Researcher: The target is the PIN domain nuclease of a Cupriavidus toxin-antitoxin system: MKLLLDTHIALWAAKGSANLPSAAAALIGDASNEIYVSVISLWEIGVKASNGKLDVTATQASTVFDICGYRTLDINRFHIRTLDGLAMCPGHKDPFDRMLVAQALTEGMTLVTADAKMTAYRPTTRVV

The starting binder is this nanobody: EVQLVESGGGLVQAGGSLRLSCVASGITFSIGPMAWYRQPPGNERDWVATIYRERTLNADSVKGRFTVSRDNAKNTLYLQMNSLEPEDTATYYCWDFSTGIWGQGTLVTVSS

Folding the sequences together gives this model.
Amino acid sequence: MKLLLDTHIALWAAKGSANLPSAAAALIGDASNEIYVSVISLWEIGVKASNGKLDVTATQASTVFDICGYRTLDINRFHIRTLDGLAMCPGHKDPFDRMLVAQALTEGMTLVTADAKMTAYRPTTRVV
Amino acid sequence: EVQLVESGGGLVQAGGSLRLSCVASGITFSIGPMAWYRQPPGNERDWVATIYRERTLNADSVKGRFTVSRDNAKNTLYLQMNSLEPEDTATYYCWDFSTGIWGQGTLVTVSS
Repeated sequence: MKLLLDTHIALWAAKGSANLPSAAAALIGDASNEIYVSVISLWEIGVKASNGKLDVTATQASTVFDICGYRTLDINRFHIRTLDGLAMCPGHKDPFDRMLVAQALTEGMTLVTADAKMTAYRPTTRVV
Repeated sequence: EVQLVESGGGLVQAGGSLRLSCVASGITFSIGPMAWYRQPPGNERDWVATIYRERTLNADSVKGRFTVSRDNAKNTLYLQMNSLEPEDTATYYCWDFSTGIWGQGTLVTVSS
């Protein structure tokens, strides 16, 4: 499977954090799966780091994701087109998460997330 | 608590070599990615190299000259620096991704 990790899942997986759900660890650890992290997640990390909400910068995270063997997913205009048609998720307004869903849908990927609100986008999302 | 302490810095002539060490102190040693960064005088901190398990990545500026390695039994991260040039003059820091902790740094001065 091609797995797109949401920002928190990617950070937890790379840290070896106990916060990583066991279901996510199983998916990421399966050698048959291809692991992707979006430039949108790097952007979110950079924004949160600049606001003091994360202790890691986007550049630091990028080098860590590379050594972990995660592939980088760039953004393109087809992802934007998919975003325009994306249904509203009740109670979910995070533009980073909406863009990740649009990218996963466009690329035929499964978005791995711990956010229960993302069940609205199944089967594109895998809520762990 | 985890602390990182770098050592092995000093003055070296161009073309020379140094080996830096970064010792983790505390009861828990990170098994996640660790890295070396450097801050040249008057400049921002730049990435040098990262190690995770058996894999390493180096910045283009140090490829072929610097080698990062790790001895988990000794809780120590190493940076072997060969073919040193004056542009390598910087304070070198180790960094642990899992904890977000930086060491205090060790100064390397490369003279021509």

How does it sit?

Modeller: All structures and binding effects here are computed predictions, not laboratory measurements. Numbering runs sequentially along each chain, without an antibody scheme.

The nanobody covers a mostly helical, largely hydrophobic patch. Its Pro33 in CDR1 and Thr50, Tyr52, Arg55 and Leu57 in CDR2 surround target Ile67. In CDR3, Trp95 and Phe97 lie against target Val56 and Val64, while framework Tyr37 and Trp47 meet target Gln60 and Thr63, respectively.

Researcher: What does the swap T28D do?

Modeller: Binder Thr28, in CDR1, makes no lasting target contact. The variant is expected to bind about as well as the start, which remains the running best. The aspartate also stays clear of the target, probably explaining the indifference.

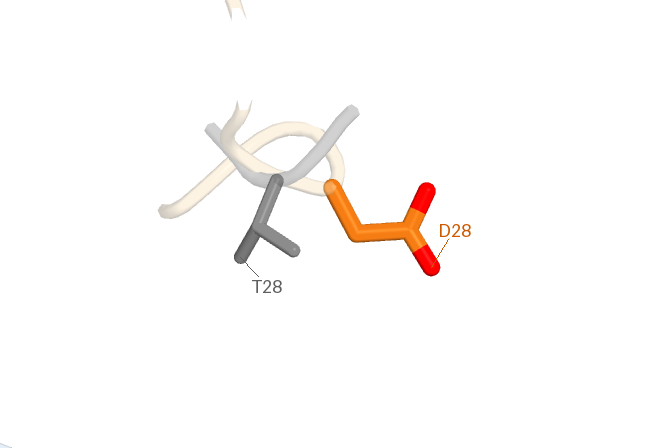
T28D, with the old side chain gray and the new orange; target residues, blue in close-ups, are too distant to appear. Here and below, any dashes link polar atoms that lie close in one sampled model; the text counts only contacts that most of the models share.

Researcher: And P33L/T50L/S98D?

Modeller: Binder Pro33 touches target Val64 and Ile67, Thr50 touches that same isoleucine, and Ser98 hydrogen-bonds to the backbone of target Lys15. This is expected to be a much weaker binder. It has no reliable placement; the leucines may crowd Ile67, but no single swap can be blamed.

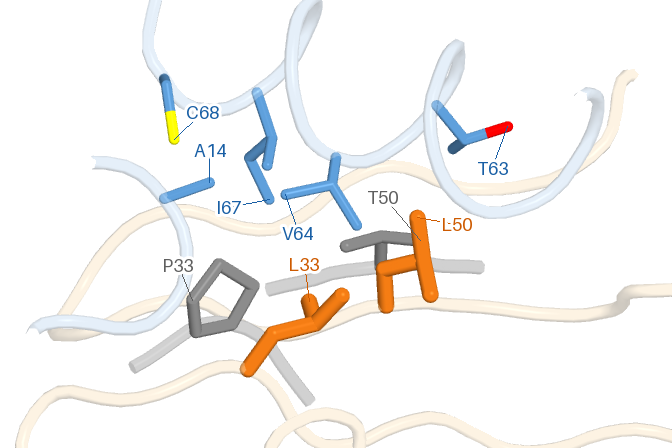
P33L and T50L beside target Ala14, Val64 and Ile67.

Researcher: What about Y52A/F97M?

Modeller: Binder Tyr52 rests on target Ile67 and Cys68, and Phe97 on target Ala14, Lys15, Val56 and Val64. A far weaker binder is predicted, with no dependable arrangement. Losing both rings plausibly strips packing from two parts of the patch.

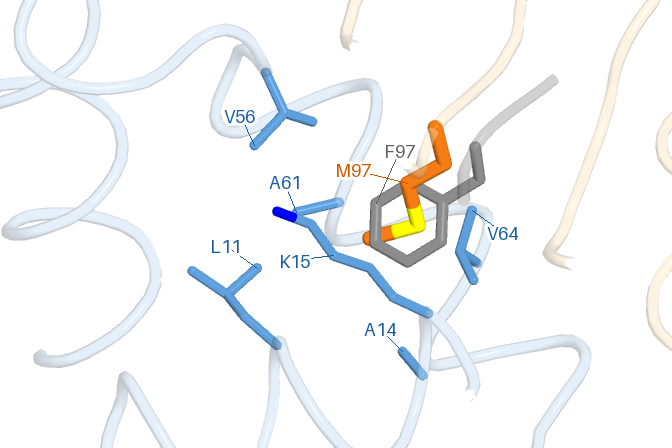
F97M among target Ala14, Lys15, Val56 and Val64.

Researcher: And F97Q alone?

Modeller: This replaces only the ring lying between those target residues. It too is expected to be a much weaker binder. Its contacts are uncertain, but a flexible, polar glutamine probably suits this hydrophobic hollow poorly.

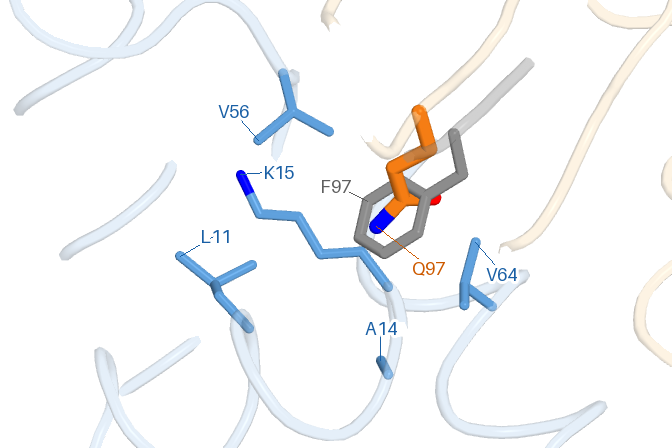
F97Q with target Leu11, Ala14, Val56 and Val64.

Researcher: How does T99E fare?

Modeller: Binder Thr99, in CDR3, has no persistent partner on the target. The variant is expected to be a stronger binder and becomes the running best. Glutamate finds no partner either, so the contacts do not explain the gain.

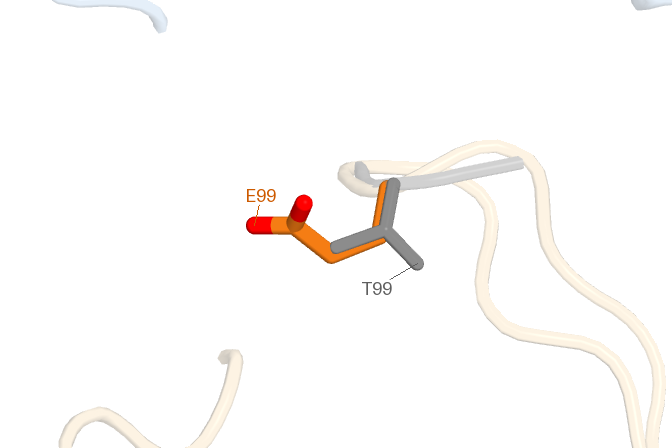
T99E, with no target residue near enough to draw.

Researcher: What happens on adding Y52L/R55W/W95N?

Modeller: Binder Tyr52 touches target Ile67 and Cys68, Arg55 hydrogen-bonds to that isoleucine's backbone, and Trp95 covers target Val56, Gln60 and Val64. The prediction is a far weaker binder than the running best. No clear binding mode emerges, perhaps because two aromatic contacts and arginine's hydrogen bond are disturbed together.

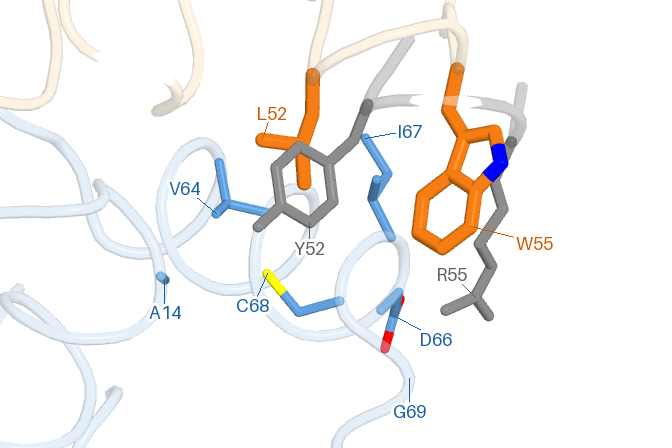
R55W and Y52L near target Asp66, Ile67 and Cys68.

Researcher: And P33I/G100S?

Modeller: Binder Pro33 sits on target Val64 and Ile67, while Gly100 in CDR3 has no regular contact. Together the swaps are expected to give a stronger binder, and both join T99E in the running best.

Ile33 keeps proline's contacts and adds target Ala14, and Ser100 meets target Asp55, although binder Ser98 loses its hydrogen bond. Fuller hydrophobic packing, the new loop contact or both could be responsible.

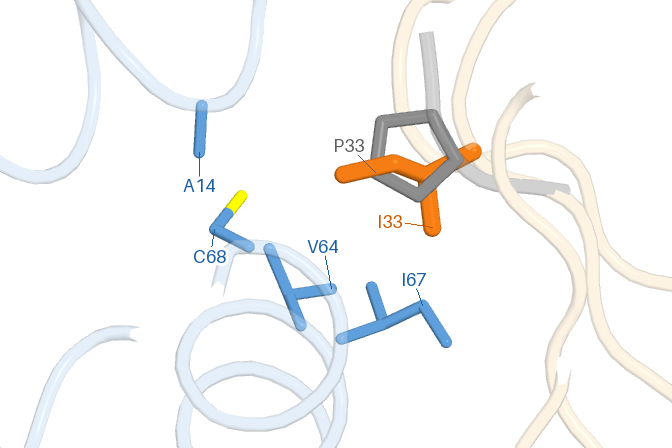
P33I beside target Ala14, Val64 and Ile67.

Researcher: What does Y52G/F97S do?

Modeller: Binder Tyr52 now touches only target Ile67, and Phe97 still occupies its hollow. A much weaker binder is expected. The variant cannot be placed with confidence; glycine and serine are presumably too small to replace the rings.

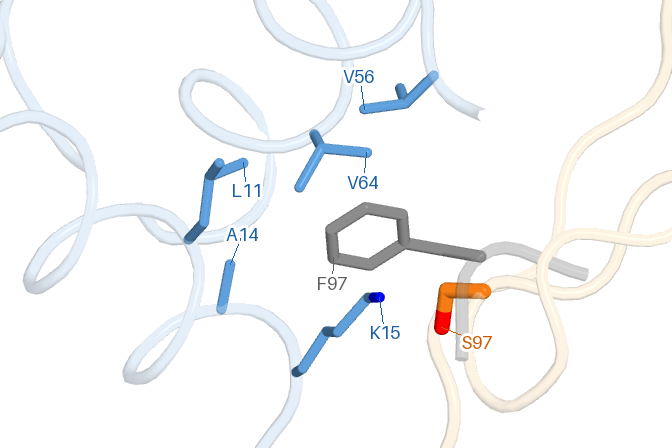
F97S overlaid on the earlier pose, near target Ala14, Val56 and Val64.

Researcher: How about I33F/F97R/S98T?

Modeller: Binder Ile33 and Phe97 share target Ala14 and Val64, while Ser98 grazes target Lys15. This combination is predicted to be a far weaker binder. Its geometry is unresolved, though crowding at position 33 or a buried charge at 97 could contribute.

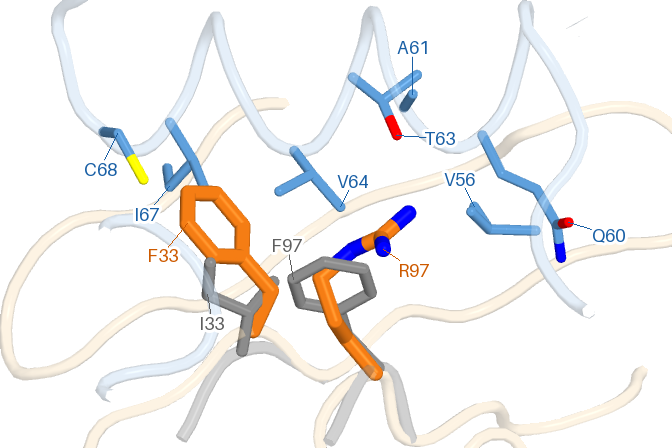
F97R and I33F overlaid on the earlier pose, near target Val56, Val64 and Ile67.

Researcher: And T50V/F97D?

Modeller: Binder Thr50 leans on target Ile67, and Phe97 bridges target Ala14, Lys15, Val56 and Val64. Again the expectation is a much weaker binder, without a trustworthy placement. Valine resembles threonine in size, so burying aspartate is the likelier cause, though the pair does not separate them.

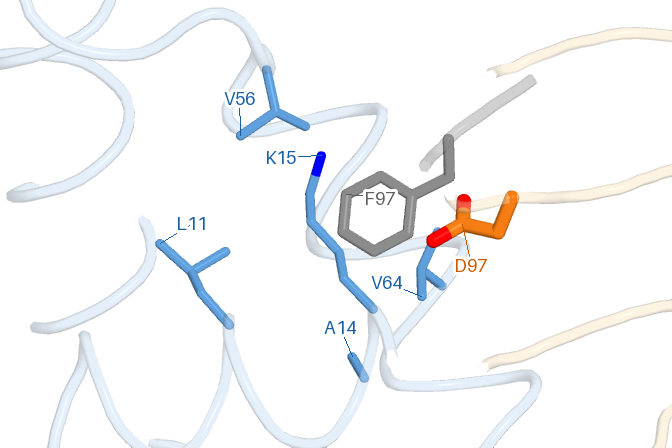
F97D among target Ala14, Lys15, Val56 and Val64.

Researcher: What comes of I33V/T50D?

Modeller: Both binder residues touch target Ile67, and Ile33 also reaches target Ala14 and Val64. The variant is expected to be a weaker binder.

Val33 no longer reaches Ala14, and Asp50 puts a charge against hydrophobic Ile67. Either might outweigh the hydrogen bonds gained from binder Ser98 to the target's Lys15 backbone and from Ser100 to target Asp55.

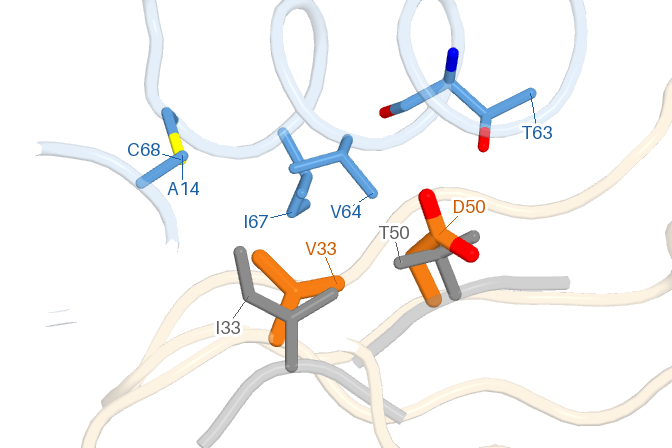
I33V and T50D with target Ala14, Val64 and Ile67.

Researcher: What about T28D/M34I/Y52W?

Modeller: Binder Thr28 and Met34 in CDR1 have no sustained target contact, while Tyr52 touches target Ile67. A stronger binder is predicted, so all three swaps enter the running best.

Trp52 covers target Ile67 and Cys68, and binder Ser100 gains a hydrogen bond to the backbone of target Asp55. Asp28 and Ile34 stay off the interface. The broader ring is a plausible reason, but Ile34 could also help indirectly by shaping its loop.

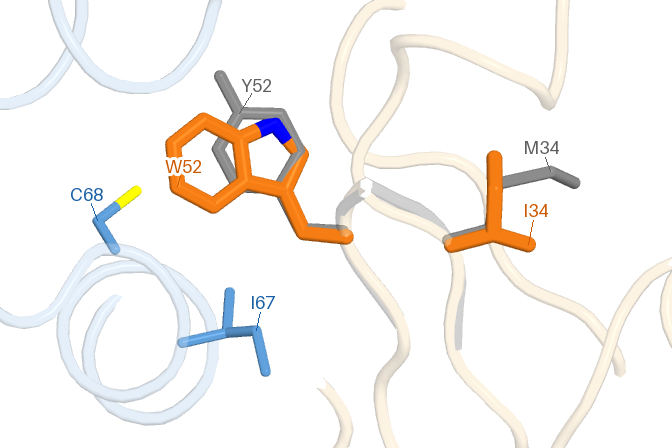
Y52W and M34I with target Ile67 and Cys68.

Researcher: And I33R?

Modeller: Binder Ile33 nestles among target Ala14, Val64 and Ile67. With arginine there, the design is expected to be a much weaker binder.

Arg33 still touches Ala14 and Val64 and hydrogen-bonds to the alanine's backbone, but loses Ile67. Binder Ser98 also regains its bond to target Lys15. These bonds apparently cannot repay the lost packing and the cost of a charge in nonpolar surroundings.

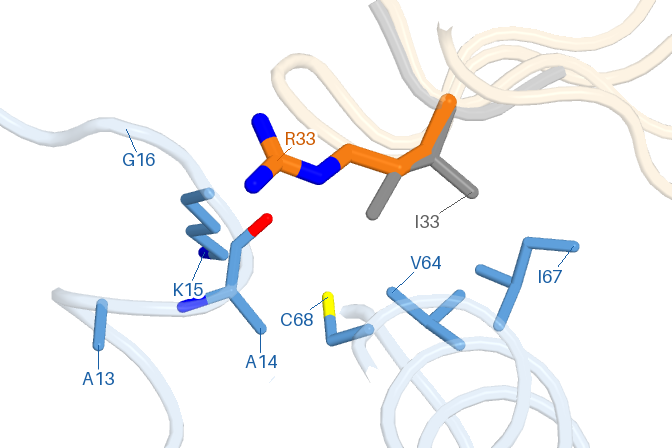
I33R near target Ala14, Lys15, Val64 and Ile67.

Researcher: How does W52I/T56H/S100K fare?

Modeller: Binder Trp52 covers target Ile67 and Cys68, Thr56 in CDR2 brushes that isoleucine, and Ser100 bonds to the backbone of target Asp55. The modelled result is a far weaker binder with no settled position. Losing the ring or the serine's bond could each matter.

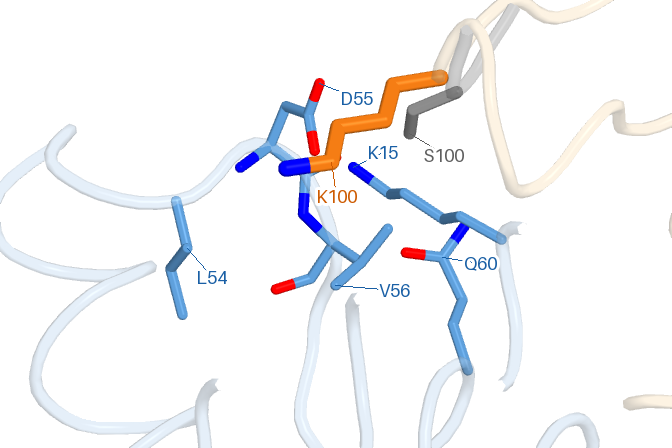
S100K overlaid on the earlier pose, near target Lys15, Asp55 and Val56.

Researcher: And W52I by itself?

Modeller: Only the ring over target Ile67 and Cys68 is replaced. That alone is expected to make a much weaker binder. The new contacts are uncertain, but hydrophobicity seems insufficient here: the site probably needs the reach and flat face of an aromatic ring.

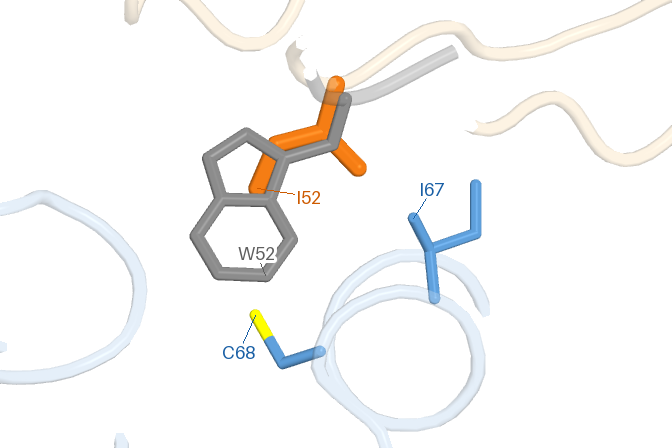
W52I beside target Ile67 and Cys68.

Researcher: What does G32Y/N58Y do?

Modeller: Neither binder Gly32 in CDR1 nor Asn58 in CDR2 consistently meets the target. Predicted binding is essentially unchanged, and the running best stays. Tyr32 only skims target Lys15 and Tyr58 finds no lasting contact, so the rings probably bury little target surface.

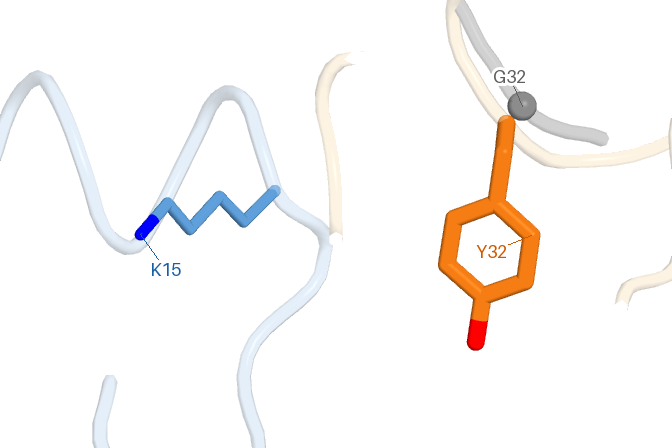
G32Y with target Lys15.

Researcher: Which design is best overall?

Modeller: The one carrying T28D/P33I/M34I/Y52W/T99E/G100S: EVQLVESGGGLVQAGGSLRLSCVASGIDFSIGIIAWYRQPPGNERDWVATIWRERTLNADSVKGRFTVSRDNAKNTLYLQMNSLEPEDTATYYCWDFSESIWGQGTLVTVSS

It is expected to be a much stronger binder than the start, and its interface is predicted with confidence.

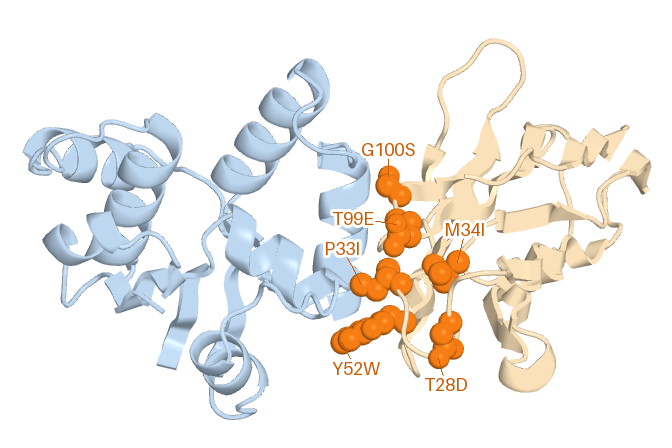
The final complex, with the target pale blue, the binder pale orange and side chains changed from the start as orange spheres.

Researcher: So what does this target want from a binder?

Modeller: The predictions favor close hydrophobic cover of target Ala14, Val56, Val64 and Ile67. On the binder, that means phenylalanine at 97, which finally also reaches target Leu11, and an aromatic ring at 52. Isoleucine fits at 33, although it and Trp52 each arrive alongside other swaps. Binder Trp47, Thr50, Leu57 and Trp95 complete the packing, with their individual importance untested.

Polar groups appear to belong around the edge, where binder Arg55 bonds to the backbone of target Ile67 and Cys68, and Ser100 to that of target Asp55. Binder Glu99 is favored for reasons the contacts do not reveal.

The predictions argue against giving up the rings at 52 and 97, placing arginine at 33 and, less certainly, putting charges at 50 or 97. Extra hydrogen bonds do not appear to compensate for disturbing the hydrophobic centre.